# Nanobody mutations against a Flavobacteriaceae monooxygenase

The target is an antibiotic biosynthesis monooxygenase from Flavobacteriaceae.

Target sequence: MGLSNCETNKENELLDRISKLENEGQLVVQIAELVIDPNKLEAYTVLLQEGIKASVEIEPGVLSLYAMADKEQPNKITVVEIYAGMAAYESHITSPHFLKYKNGTLAMVESLVLTRTIPIIFAAKSN

Starting nanobody, numbered sequentially along the chain: QVQLVESGGGLVQAGDSLRLSCAASGRTYDLLMAGWFRQALGKEREFVAVINNYDDSTYYTDSVKGRFTISRDNAKNTVYLQMNSLKPEDTAVYYCARYRRYTRNYDNLEEKVDYWGQGTQVTVSS

All structures and binding effects here are computed rather than measured, so they may be mistaken.

## 1. What does D30V do in the binder's CDR1?

It is predicted to boost binding greatly and is carried forward. Asp30 rests against the target's Leu114. Val30 keeps that contact, reaches target Arg116 and forms a backbone hydrogen bond with Leu114. A nonpolar side chain probably suits the leucine better than a carboxylate does.

Elsewhere, binder Arg100 and Arg101 gain hydrogen bonds to target Thr115 and Ser111, respectively. Binder Leu32 meets target Val113, while binder Tyr29 leaves Arg116.

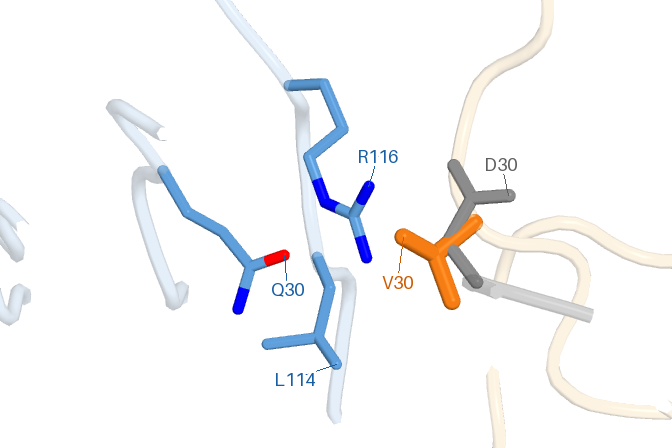
D30V, with the old side chain gray, the new one orange, and target Gln30, Leu114 and Arg116 blue. Here and below, any dashes link polar atoms that lie close in one sampled model; the text follows the consensus of the predictions, so the two can differ.

## 2. How does R101H in CDR3 fare?

It ranks far lower than the best design so far. Arg101 hydrogen-bonds to target Ser111 and lies against Val113, whereas the shorter histidine only grazes this strand. Binder Val30 also loses its backbone bond and its contact with target Arg116, and binder Leu32 leaves Val113, so the cost may extend into CDR1.

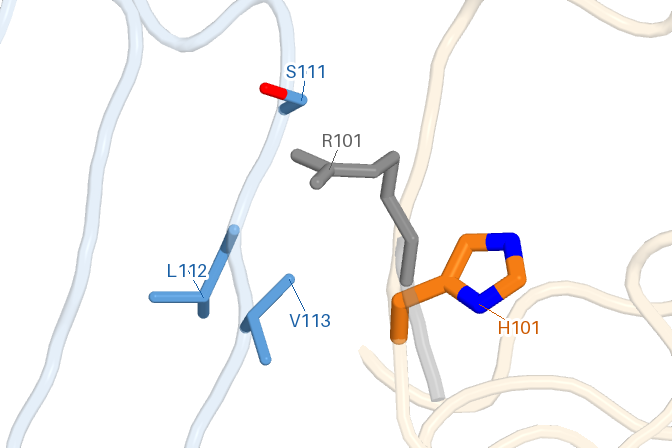
R101H beside target Ser111, Leu112 and Val113.

## 3. What happens with L32P in CDR1?

Predicted binding is much weaker. Leu32 sits against the target's Leu112, Val113 and Leu114, and the proline variant cannot be placed reliably. Proline may both remove nonpolar contact and distort the loop's backbone.

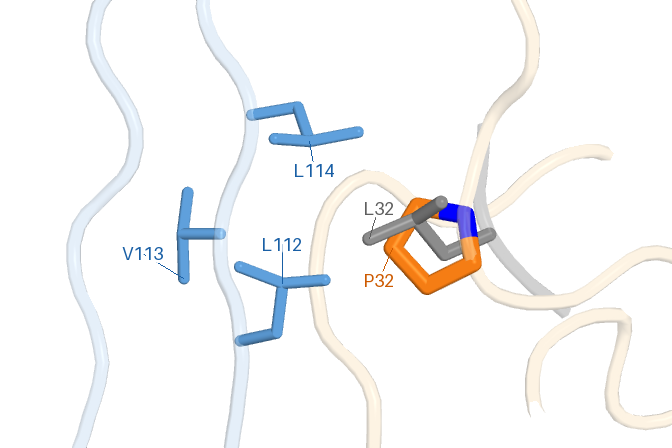
L32P near target Leu112, Val113 and Leu114.

## 4. What about T103Q and R104L together in CDR3?

The pair comes out far behind in the prediction. Binder position 103 only brushes target Glu110 and Ser111 with either side chain. Leu104 still touches Glu110, but lacks Arg104's backbone bond to it and its contact with target Ala107. Binder Leu32 and Arg101 lose some packing too. Removing a positive charge near the glutamate may hurt, though this trial cannot separate the mutations.

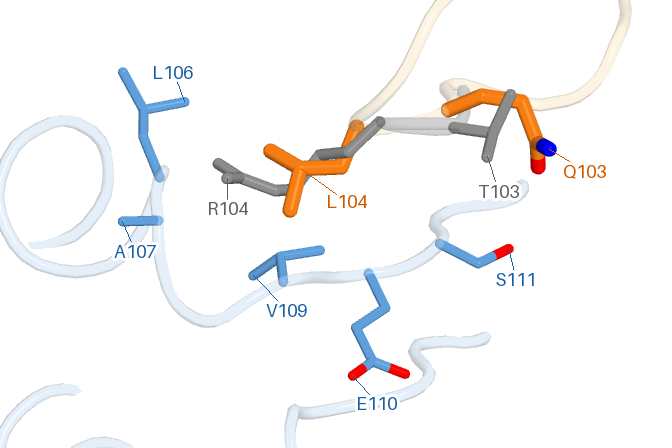
T103Q and R104L with target Ala107, Glu110 and Ser111.

## 5. How does Y54D in CDR2 compare?

It ranks far lower. Tyr54 lies against target Lys102, Leu106 and Leu112, with a backbone hydrogen bond to Lys102. The variant yields no dependable binding arrangement. Despite the nearby lysine, a small charged group is probably a poor substitute for a ring beside these leucines.

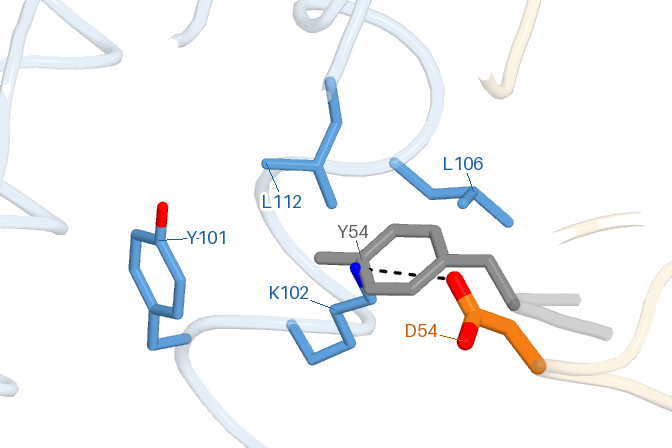
Y54D among target Tyr101, Lys102, Leu106 and Leu112.

## 6. What comes of pairing Y29N with L32M in CDR1?

Predicted binding is stronger, and both mutations join D30V in the best design so far. Asn29 keeps the tyrosine's contact with target Thr115 and adds a hydrogen bond to the backbone of target Arg116. Met32 stays against target Leu112 and Leu114 but leaves Val113, and binder Val30 loses its backbone bond.

The amide's new bond or methionine's flexible fit against the leucines could explain the gain, but neither mutation is tested alone.

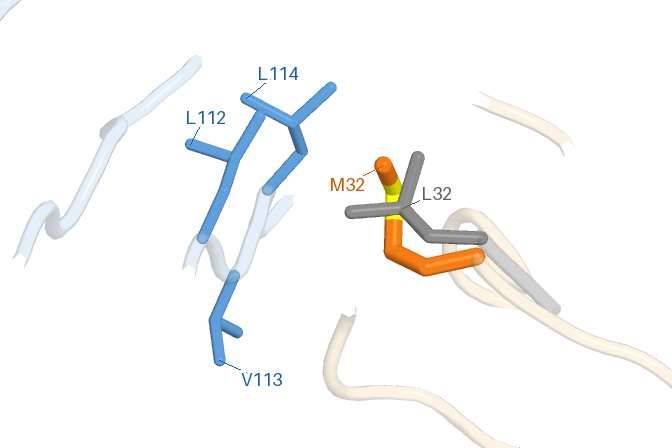
L32M beside target Leu112, Val113 and Leu114.

## 7. Does R101S change the prediction?

It is predicted to diminish binding. Serine does not reproduce Arg101's hydrogen bond to target Ser111 and only skims Leu112 and Val113. It seems too short to cover this part of the target's strand.

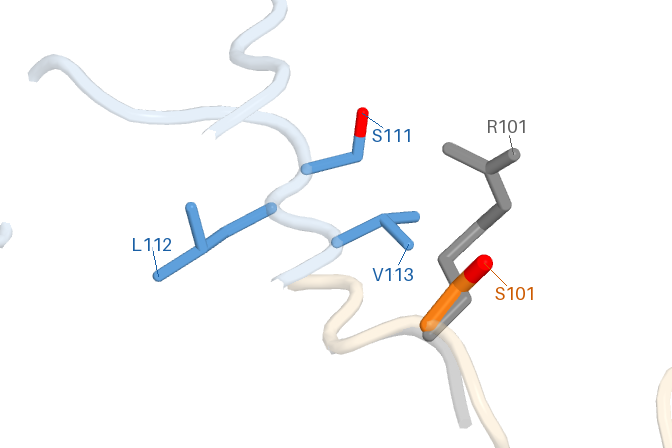
R101S near target Ser111, Leu112 and Val113.

## 8. What does R101V do at the same position?

It ranks about level with the best design so far, so Arg101 stays. Valine gives up the hydrogen bond and contact with target Ser111 but still nestles against Val113. This suggests that nonpolar contact with Val113 matters more here than the charge or the bond.

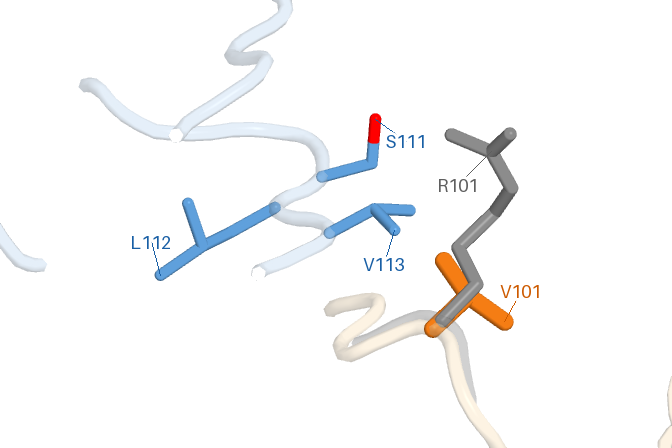
R101V with target Ser111, Leu112 and Val113.

## 9. Where does Y102K in CDR3 rank?

It ranks far lower. The binder's Tyr102 lies along target Val109, Ser111 and Leu112, and its backbone hydrogen-bonds to that of Leu112. No trustworthy placement emerges for the lysine variant. A flexible, charged chain probably cannot replace the ring's broad surface.

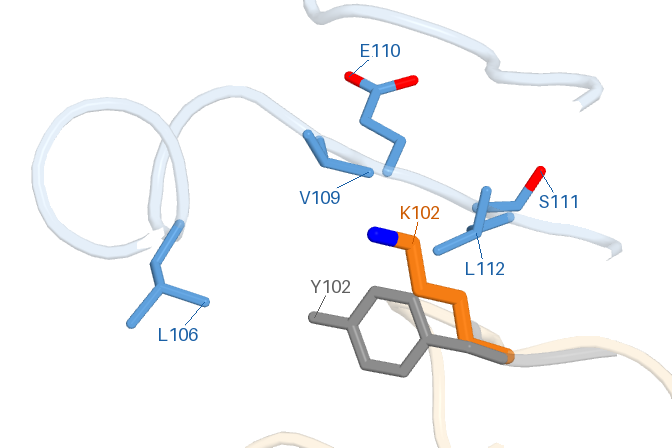
Y102K laid onto the earlier design's pose, near target Val109, Ser111 and Leu112.

## 10. What is the effect of R100G in CDR3?

It comes out behind in the prediction. Arg100 hydrogen-bonds to target Thr115 and the backbone of Leu114, while glycine hardly reaches the target. Binder Asn29 also loses its bond to target Arg116. Binder Val30 regains its backbone bond to Leu114 and binder Arg104 bonds to the backbone of target Leu106, but these gains apparently do not compensate.

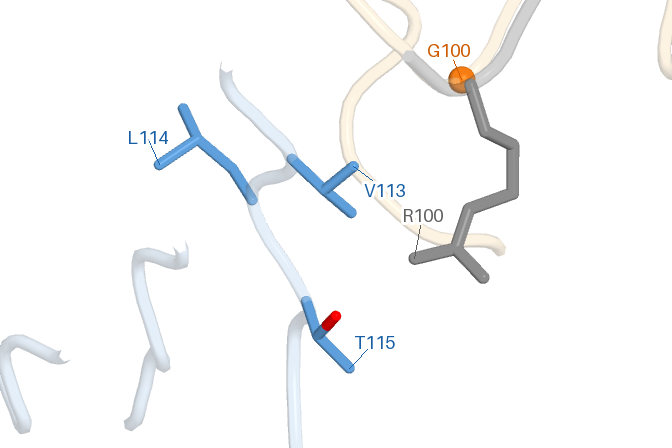
R100G beside target Val113, Leu114 and Thr115.

## 11. How does Y54W fare?

Predicted binding is essentially unchanged, and the mutation is not kept. Tryptophan preserves the backbone bond to target Lys102 and the contacts with Lys102 and Leu112, but loses Leu106. The site seems to accept a larger ring without rewarding it.

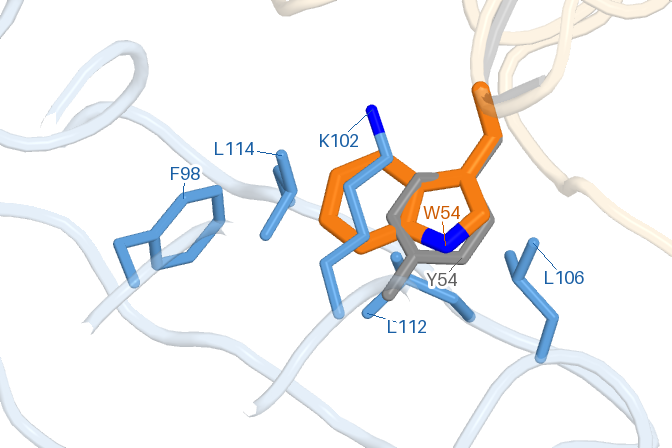
Y54W among target Phe98, Lys102, Leu106, Leu112 and Leu114.

## 12. What happens with D55V in CDR2?

It comes out about even in the prediction, so Asp55 remains. Valine turns a glancing touch on target Leu106 into closer contact, and binder Arg104 now meets target Val109. The contacts do not explain why this added packing brings no gain.

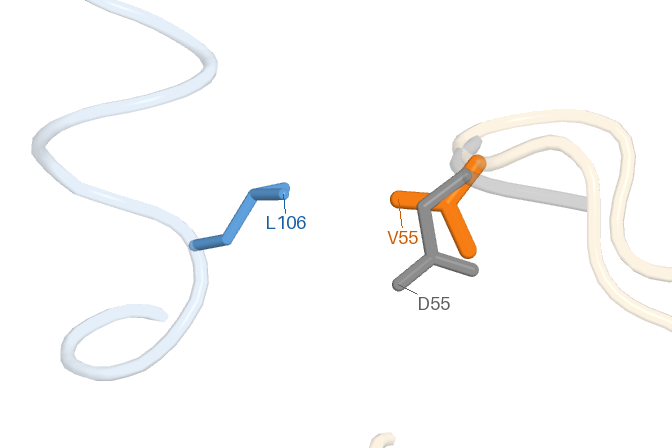
D55V next to target Leu106.

## 13. How does Y102D compare?

Predicted binding is far weaker, and the variant has no reliable modelled position on the target. Aspartate probably cannot cover target Val109, Ser111 and Leu112 as the tyrosine does, and it would bring a negative charge near target Glu110.

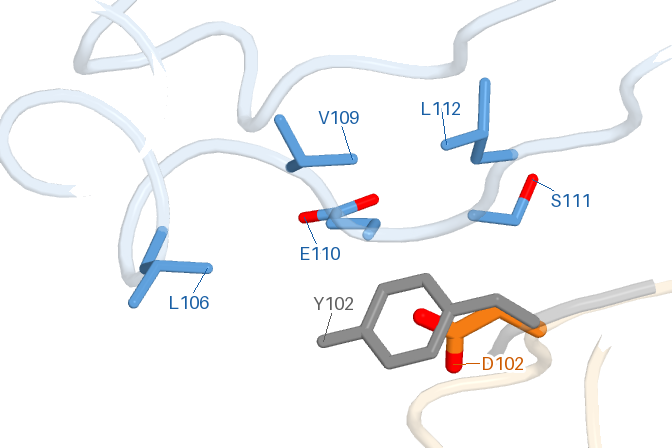
Y102D laid onto the earlier design's pose, near target Val109, Glu110, Ser111 and Leu112.

## 14. What does Y102R do?

It is predicted to diminish binding sharply. Binder Arg102 hydrogen-bonds to the backbones of target Leu106 and Val109, and rests against Glu110, pairing backbones with it. However, the tyrosine's packing and its backbone bond to target Leu112 are gone. The nanobody shifts, with its Asn29 leaving target Thr115 and Arg116 and its Val30 also leaving Arg116. The new polar bonds appear a poor trade for the original hold along the strand.

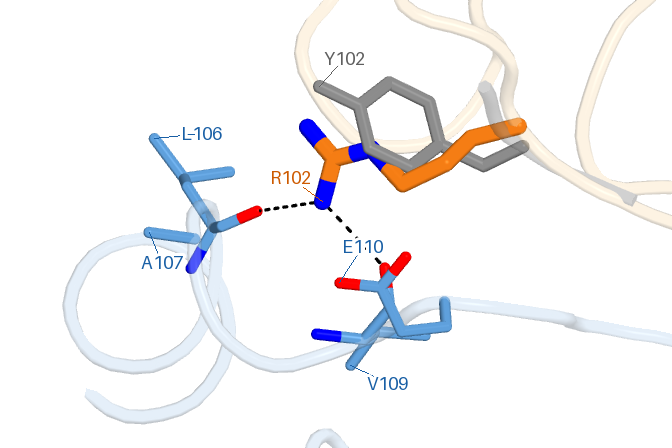
Y102R with the old binder laid onto the new pose, near target Leu106, Ala107, Val109 and Glu110.

## 15. What about Y102R combined with R104Y?

The combination ranks far lower than the best design so far. It replaces both the ring against target Leu112 and the arginine against target Ala107 and Glu110, and the resulting complex is too uncertain to read contacts from. Y102R alone already causes a large drop, so the effect of R104Y is unknown.

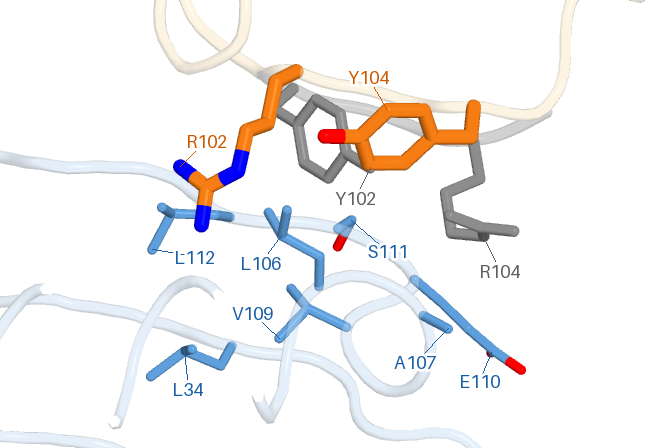
Y102R and R104Y laid onto the earlier design's pose, near target Ala107, Val109, Glu110, Ser111 and Leu112.

## 16. Where does R101G land?

It comes out far behind in the prediction. Glycine loses Arg101's bond to target Ser111 and makes only faint contact with Leu112 and Val113, consistent with a need to cover Val113. The contacts do not explain why it falls further than serine, though extra loop flexibility might.

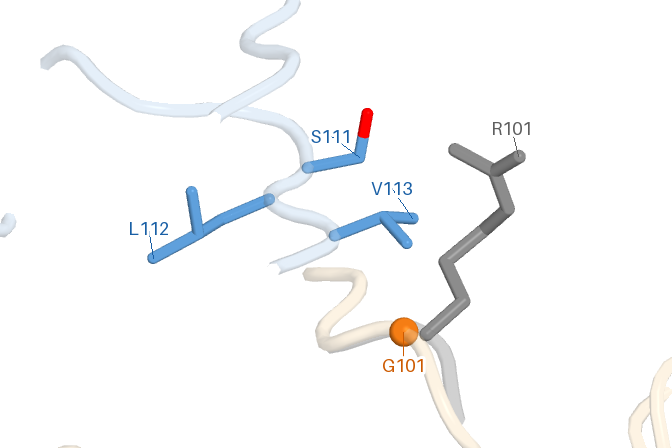
R101G beside target Ser111, Leu112 and Val113.

## 17. What is the effect of Y54H?

It ranks higher and is kept. His54 retains the backbone bond to target Lys102 and adds hydrogen bonds to Lys102 and the backbone of Leu106. Its ring stays against Leu106, trading the packing with target Lys102 and Leu112 for Val109. Histidine's ring nitrogens can donate and accept hydrogen bonds, which probably suits this partly polar patch.

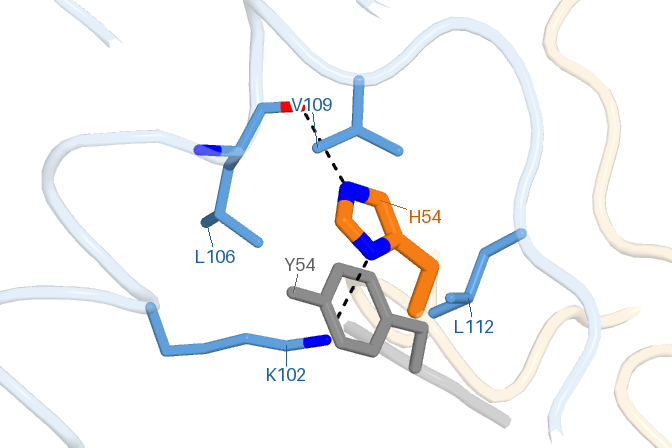
Y54H among target Lys102, Leu106, Val109 and Leu112.

## Which design is best overall?

The design carrying Y29N, D30V, L32M and Y54H ranks far higher than the starting nanobody, and its interface is predicted with confidence.

Final sequence: QVQLVESGGGLVQAGDSLRLSCAASGRTNVLMMAGWFRQALGKEREFVAVINNHDDSTYYTDSVKGRFTISRDNAKNTVYLQMNSLKPEDTAVYYCARYRRYTRNYDNLEEKVDYWGQGTQVTVSS

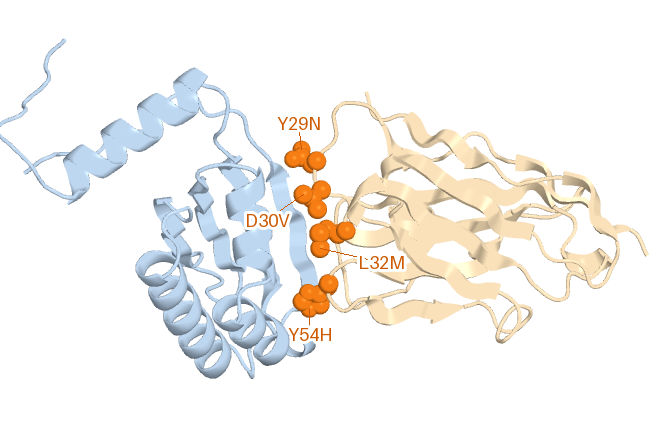
The final complex, with the target pale blue, the binder pale orange and the side chains changed from the start as orange spheres.

## What does this target want from a binder?

The predictions favor a binder that follows the target's strand from Glu110 to Arg116. In CDR3, that means Tyr102 against target Leu112 and Arg104 beside target Glu110, each pairing backbones with the strand, and Arg100 hydrogen-bonding to target Thr115. Binder position 101 appears to need a side chain that covers target Val113, as arginine and valine do.

In CDR1, they favor nonpolar side chains near the target's leucines: valine at 30, and leucine or methionine at 32. Asn29 and Met32 are shown to help only as a pair. In CDR2, position 54 prefers a ring beside the target's helix, best of all the hydrogen-bonding histidine, while position 55 accepts aspartate or valine.

The predictions disfavor aspartate at binder positions 30 and 54, proline at 32, glycine at 100, and glycine, serine or histidine at 101. They also weigh heavily against T103Q with R104L, and against every charged replacement tried for Tyr102.